How does a small protein grip a surface made mostly of greasy helices? Hydrophobic side chains attract each other in water, but they must also fit, and any polar group buried among them needs a partner. Our target is a VanZ family protein from an unclassified Candidatus Margulisiibacteriota bacterium, and our binder has 91 residues.

Target sequence: MIISKKVAIYYLPPILYMGIIFYLSSRPGSSLHLPEFSNIDKLLHFAEYLGLSFLCYRALFADKRWQFKKISGAVIAFVALFAFFDELHQYFVPGRDASAADFSVDVLGVLVMSWFYKE

Starting binder: NGIKKLIKLLIKLYKLLGKLVKQDFKIQIQKKKLKKIAKKGGKKGAKKEAKKLKKELKKNIKENEKTMIKLIKQMIKILKQIIKIMKSHSQ

Predicted structure:
Amino acid sequence: MIISKKVAIYYLPPILYMGIIFYLSSRPGSSLHLPEFSNIDKLLHFAEYLGLSFLCYRALFADKRWQFKKISGAVIAFVALFAFFDELHQYFVPGRDASAADFSVDVLGVLVMSWFYKE
Amino acid sequence: NGIKKLIKLLIKLYKLLGKLVKQDFKIQIQKKKLKKIAKKGGKKGAKKEAKKLKKELKKNIKENEKTMIKLIKQMIKILKQIIKIMKSHSQ
Repeated sequence: MIISKKVAIYYLPPILYMGIIFYLSSRPGSSLHLPEFSNIDKLLHFAEYLGLSFLCYRALFADKRWQFKKISGAVIAFVALFAFFDELHQYFVPGRDASAADFSVDVLGVLVMSWFYKE
Repeated sequence: NGIKKLIKLLIKLYKLLGKLVKQDFKIQIQKKKLKKIAKKGGKKGAKKEAKKLKKELKKNIKENEKTMIKLIKQMIKILKQIIKIMKSHSQ
């Protein structure tokens, strides 16, 4: 089945946002002049992945070929996989540390958004 | 400074994202209300209320799509700024 042009434009925001997230995670921490509060870094991770989850849900709900249960599973798997590779990528970035804590916050963002959409 | 401009563009992005979230919740509430009116069925008051709500819902859906277009344009602007920063850094 061919996806309509109107529905296809809903997929564009999450794709563009992923590119933005990847660039931001590629920057050395000192180059962005972020405050040295550890909670701010965790907050940014949470906000990024909460936003990505929202955009993904929005796109899949606009694509009426999906059932809700399949939508939730697909978004969680996709966003968690992207977060995993994004954290793995950060291992190679000066001034950035890959951590289970950062990945956990990323996954928390998708789970919070999934909880909102369970209804 | 290229990085400072990027940060300003990101702030605008998150403002648009928040607006989009608020609009989506408003639309979901209106859809639930319309479904509830449909259960009442057949009464003149319910039919008039449903027609008014459908008109408001169409308006809000159009505004939601306009906000999504603004979000896409903002994301493209951010990506263009990223490319500009990357080109200046390659030297």

All structures and binding effects here are computed, not measured. In each round a script edits the baseline, meaning the best design so far. Target residues are always identified as such; all others are the binder's.

Q: Does L20M make a stronger or weaker candidate?

A: Stronger, by prediction, and it becomes the baseline. On helix 1, methionine packs against target F54 and R58, as leucine did. Elsewhere F25 gains target Y117, while D24 and E65 lose salt bridges. The flexible side chain may let its neighbours resettle, but the contacts offer no clear explanation.

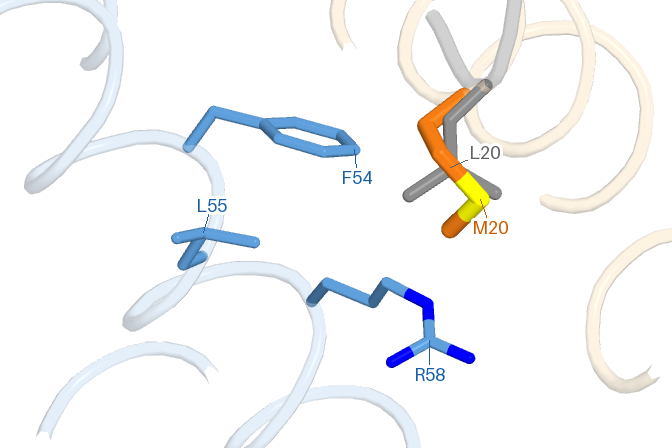
L20M beside target F54, L55 and R58, with the old side chain gray, the new one orange and target residues blue. In every panel, a dashed line is a polar contact in that particular model; the text follows the consensus of the predictions, so the two can differ.

Q: With D24A, does the binder hold on as well?

A: No, its predicted hold is far weaker. D24 lies against target F54 and R58 and hydrogen-bonds to target Y117. Alanine cannot make that bond, and no reliable pose emerges, suggesting that the aspartate helps position helix 1.

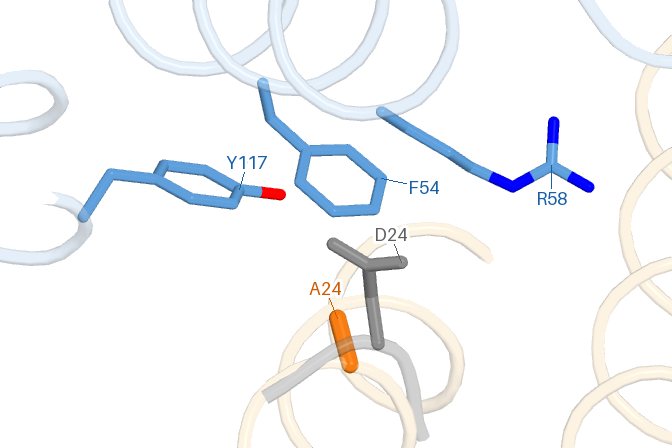
D24A overlaid on the earlier pose, with target F54, R58 and Y117.

Q: Is binding worse or better with I3T, V21R, I72Q and I82L?

A: Far worse, as modelled. T3 loses a faint contact, R21 and Q72 still meet target F54 and P13 respectively, and L82 adds target I20. Polar groups on greasy partners may be costly, though no edit is isolated.

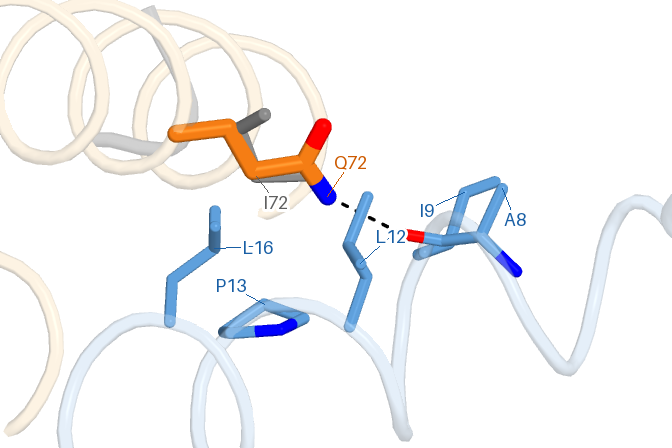
I72Q with target I9, L12, P13 and L16.

Q: Do V21M, I69M and H89E give a poorer binder or a better one?

A: A better one, by prediction, and all three carry forward. M21 keeps target F54 and reaches target M113. On helix 2, two idle positions find partners: M69 packs on target I9, and E89 forms a salt bridge with target R27. Any of these could contribute.

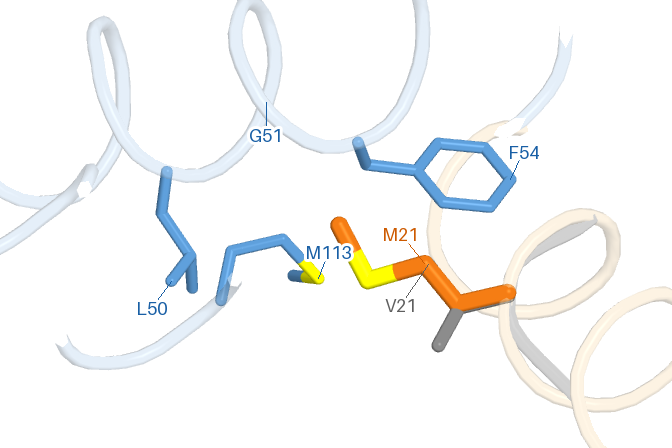
V21M with target L50, G51, F54 and M113.

Q: How would you categorise I7E, M20Y, D24M and I76E?

A: Strongly affinity-reducing in the model, with no trustworthy pose. Two acids replace isoleucines that only graze the target, a ring replaces M20, and the D24 hydrogen bond is forfeited. Losing that aspartate has already proved costly by itself.

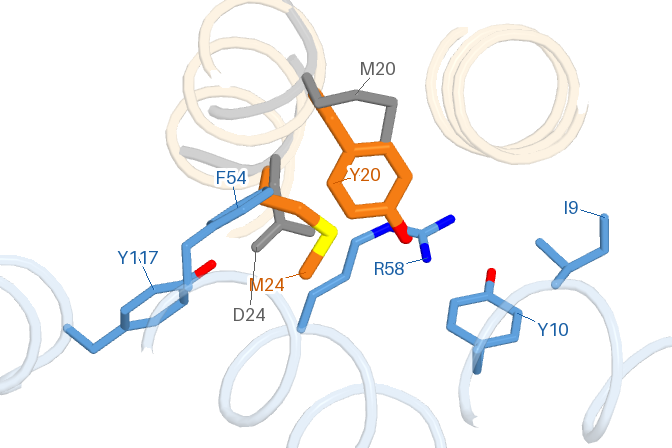
D24M and M20Y overlaid on the earlier pose, with target F54, R58 and Y117.

Q: What is the likely effect of I7V, Y14F and E65D?

A: Likely a loss in binding. Lacking the hydroxyl, F14 gives up target Y17 and sits against target L44 and A47. The shorter D65 loses a hydrogen bond to target Y10 and switches its salt bridge from target K5 to R58. V7 remains peripheral. The missing hydrogen bonds are plausible causes.

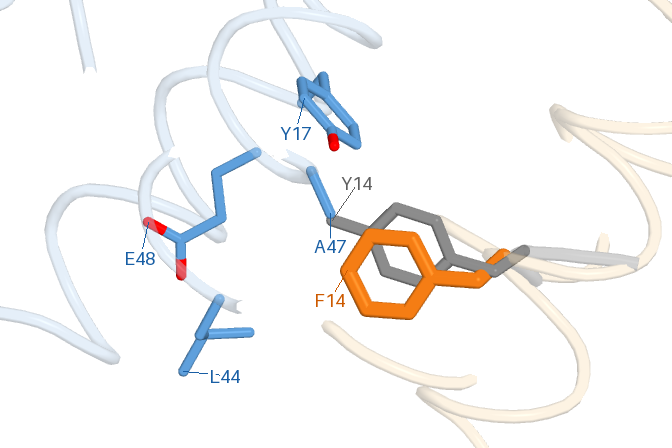
Y14F with target Y17, L44, A47 and E48.

Q: Is I82M a stronger or weaker candidate?

A: Neither; it is predicted to be about equivalent, so I82 stays. Methionine keeps target Y23 and adds target I20 and L24. Touching more residues need not improve a design.

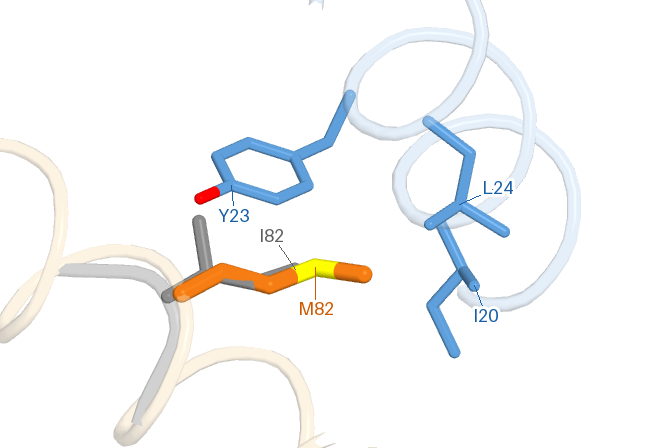
I82M with target I20, Y23 and L24.

Q: Does the grip hold with M20L, L57I, L79I and M86I?

A: Yes, about as well in the model, and the baseline stands. L20 keeps target F54 but loses R58, I79 and I86 keep their predecessors' partners, and position 57 stays off the interface. In this company, methionine's earlier advantage over leucine is not apparent.

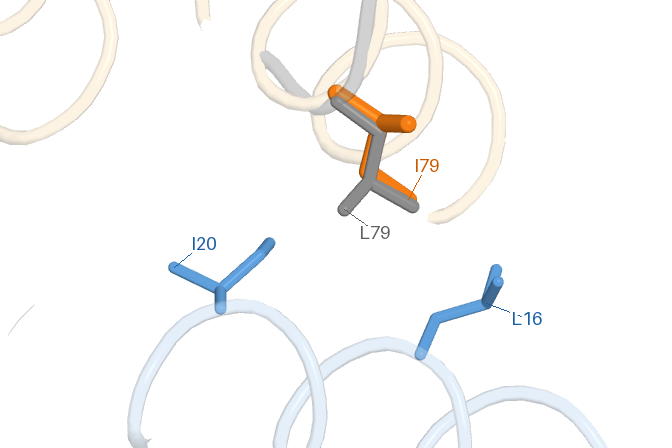
L79I with target L16 and I20.

Q: Is binding worse or better with M20F?

A: Far worse, by prediction. The ring still meets target F54 and R58, but L17 loses target L55, M21 loses target M113, and D24 loses target R58. A rigid, bulky side chain here seems to displace its neighbours.

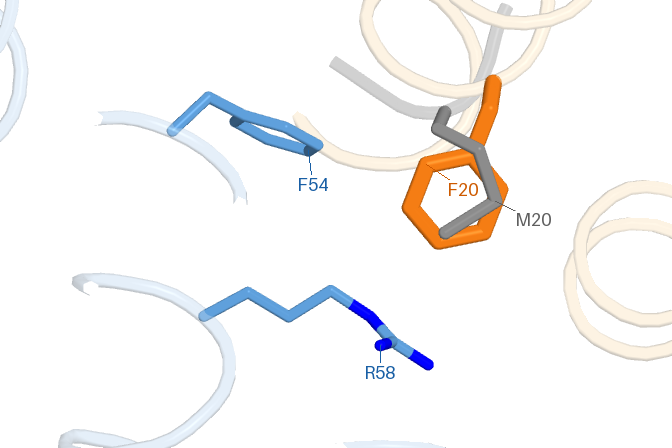
M20F with target F54 and R58.

Q: Do M20W, N64Q and I82A give a poorer binder or a better one?

A: A much poorer one is predicted, without a dependable pose. The edits lengthen N64, which hydrogen-bonds to target R58, and trim the side chain resting on target Y23. Tryptophan also fits the suspicion that position 20 lacks room for rings, though it is not tested alone.

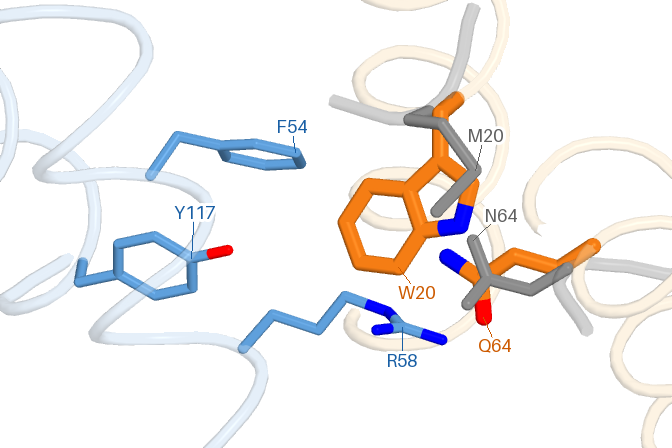
M20W and N64Q with target F54, R58 and Y117.

Q: Where do L13A, M68L, I82M and E89M fall?

A: They are predicted to reduce affinity sharply. The pose shifts: A13 loses target Y17, L68 keeps target R58 but loses I9 and P13, and M82 moves from target Y23 to I20. Uncharged M89 cannot form the salt bridge to target R27. Since I82M alone is neutral, the others are likelier causes.

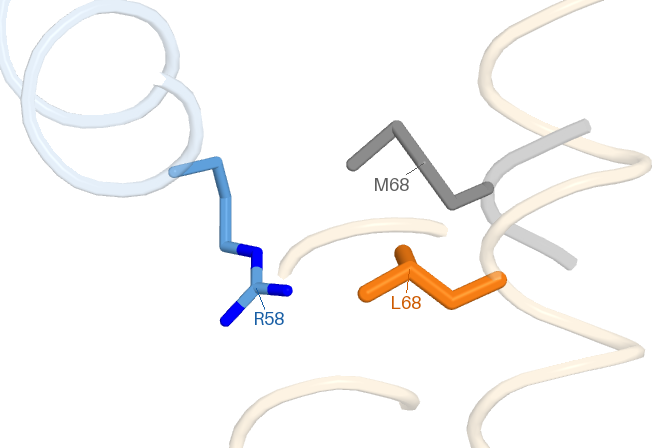
M68L beside target R58, with the old binder overlaid on the new pose.

Q: What should we expect from L10P, L17E, F25Y and K31Y?

A: Likely a large loss in binding, and no credible pose appears. Proline can disrupt helix 1 where L10 meets target L24, and glutamate brings charge to where L17 packs on target F54 and L55. Either could outweigh the two tyrosines, but we cannot separate them.

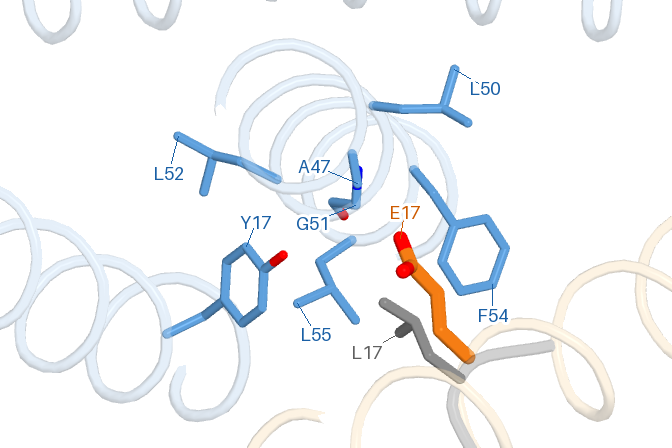
L17E overlaid on the earlier pose, with target Y17, G51, F54 and L55.

Q: Do Q28R, K48A, L57I and M75Q make a stronger or weaker candidate?

A: Stronger, the model suggests, and all four join the baseline. R28 keeps packing on target Y117 and adds a hydrogen bond to its backbone. Q75 loses target Y17 but still packs on target P13, L16 and I20, and hydrogen-bonds to the proline's backbone. Positions 48 and 57 make no steady contact. Polar groups may pay their way when they find partners, though the credit is shared.

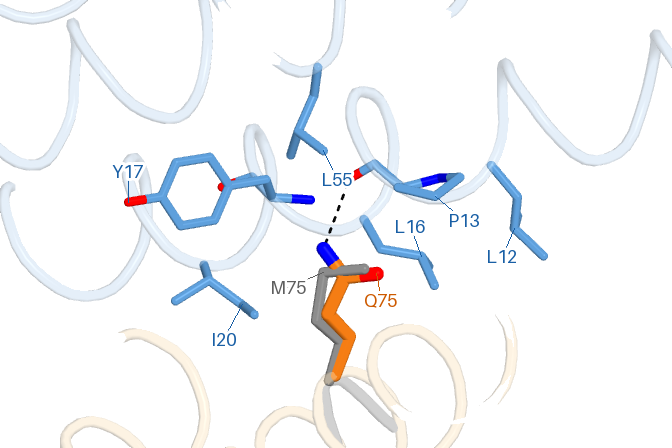
M75Q with target P13, L16, Y17 and I20.

Q: With I7T, K35R and L79I, is the hold as good?

A: Yes, about the same by prediction, and none is kept. T7 only brushes target L32, R35 has no steady partner, and I79 keeps target L16 while losing I20. These positions appear to allow some latitude.

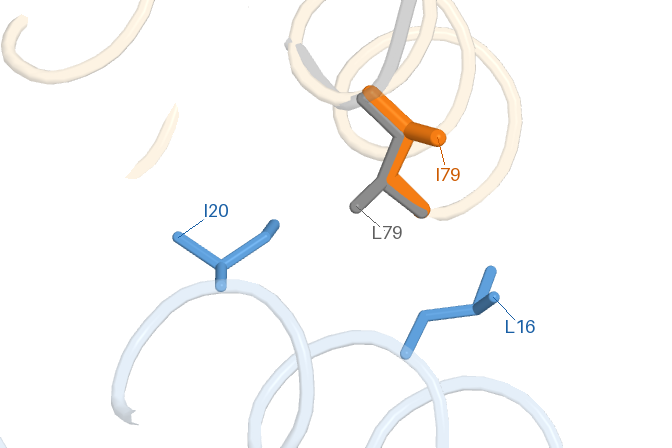
L79I with target L16 and I20.

Q: Is binding worse or better with L10F, L17A, K32N and I78L?

A: Worse, as computed. F10 adds target I20, which L78 also retains. But little A17 loses target L55 and scarcely reaches F54, while N32 drops the hydrogen bond to the backbone of target E119. D24 also loses its bond to target Y117. The added packing apparently cannot compensate.

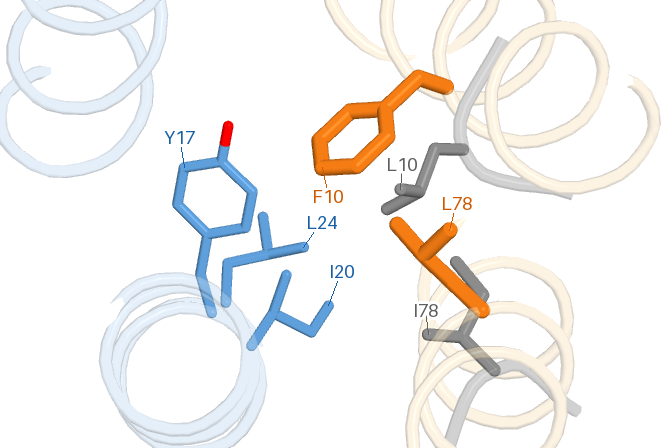
L10F and I78L with target Y17, I20 and L24.

Q: Do I3T, R28Y, E65L and I72M give a poorer binder or a better one?

A: A far poorer one, by prediction. T3 leaves target L32, Y28 loses the backbone bond to target Y117, and L65 can neither pair with target K6 nor hydrogen-bond to target Y10. M72 keeps the same partners, so the lost polar links look more suspect.

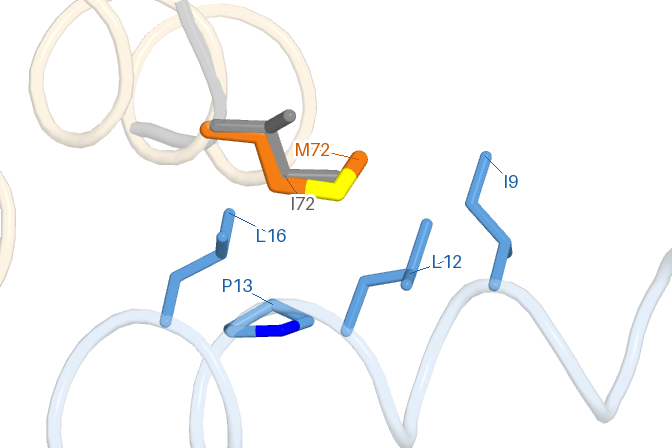
I72M with target I9, L12, P13 and L16.

Q: How would you categorise I82M on the present baseline?

A: Roughly affinity-neutral in the model, so it is not adopted. Methionine again adds target I20 and L24 to Y23, and again the wider reach brings no clear benefit.

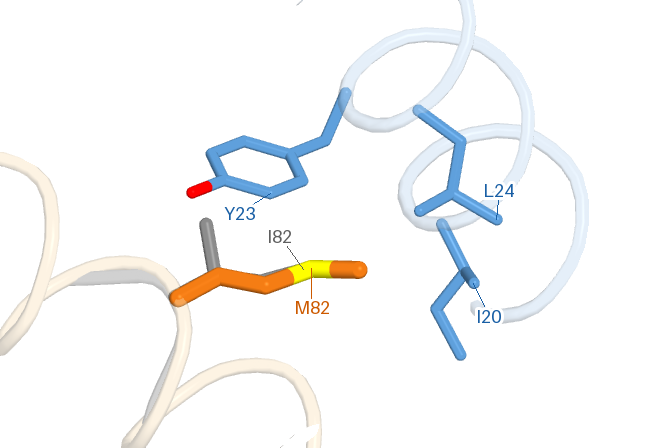
I82M with target I20, Y23 and L24.

Q: What is the likely effect of M86I?

A: Likely no real change in binding, and M86 stays. Both side chains rest on target Y23, which seems to accept either hydrophobic shape.

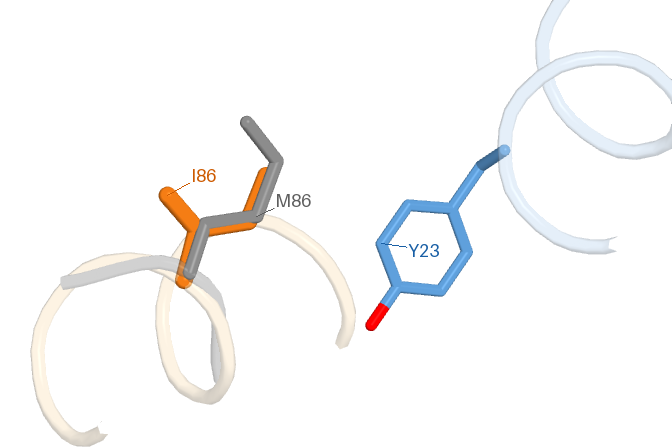
M86I with target Y23.

Q: Do L17V, M21I, L71Y and I78R make a stronger or weaker candidate?

A: Much weaker, by prediction. V17 loses target L55 and only grazes F54, I21 loses target M113, and Y71 swaps target P13 for L55. R78 brings a charge near target I20 and loses the packing there. Shorter reach and misplaced charge probably both matter.

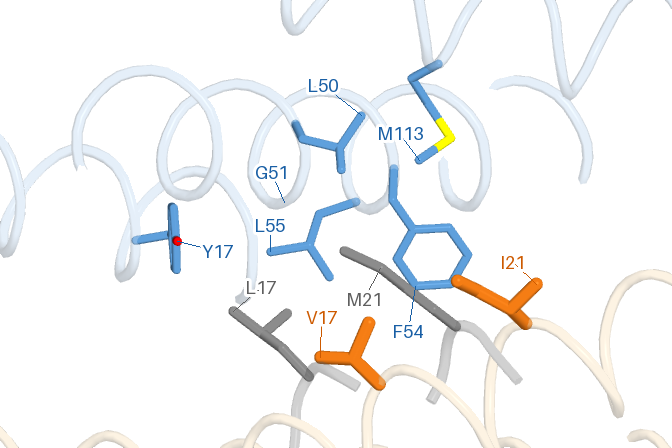
M21I and L17V with target G51, F54, L55 and M113.

The best design is therefore the baseline from round thirteen, predicted to bind far better than the start and with a confidently modelled interface. It carries L20M, V21M, Q28R, K48A, L57I, I69M, M75Q and H89E.

Final binder: NGIKKLIKLLIKLYKLLGKMMKQDFKIRIQKKKLKKIAKKGGKKGAKAEAKKLKKEIKKNIKENEKTMMKLIKQQIKILKQIIKIMKSESQ

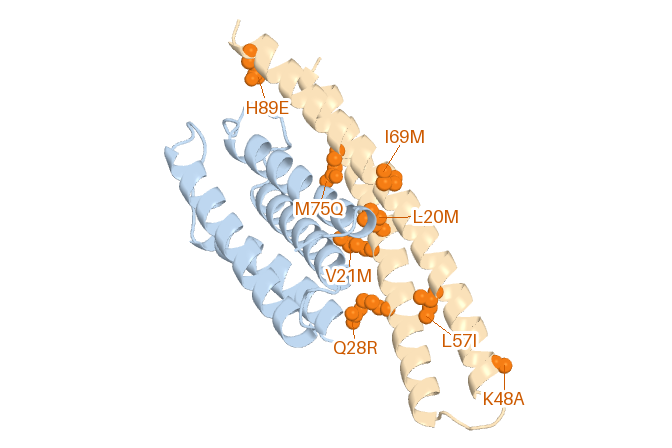
The final complex, with the target pale blue, the binder pale orange and side chains that differ from the start as orange spheres.

So what does this target want? On helix 1, the predictions favor hydrophobic side chains with enough reach: L10 on target L24, L13 on target Y17, L17 and M21 around target F54, and F25 against target M113, F116 and Y117. Position 20 suits methionine or leucine. On helix 2, M68, I72, I78 and L79 cover the stretch from target I9 to I20, while positions 82 and 86 accept either isoleucine or methionine against target Y23.

The predictions also favor polar groups with specific partners: D24 and R28 with target Y117, Y14 with target Y17, E65 with target K6 and Y10, Q75 with the backbone of target P13, and E89 with target R27. Of these, only D24 is tested alone. They argue against removing that aspartate or placing a ring at position 20 and, less certainly because those edits come in groups, against shrinking L13 or L17, putting proline in the helix, or setting unpaired charges on the greasy surface.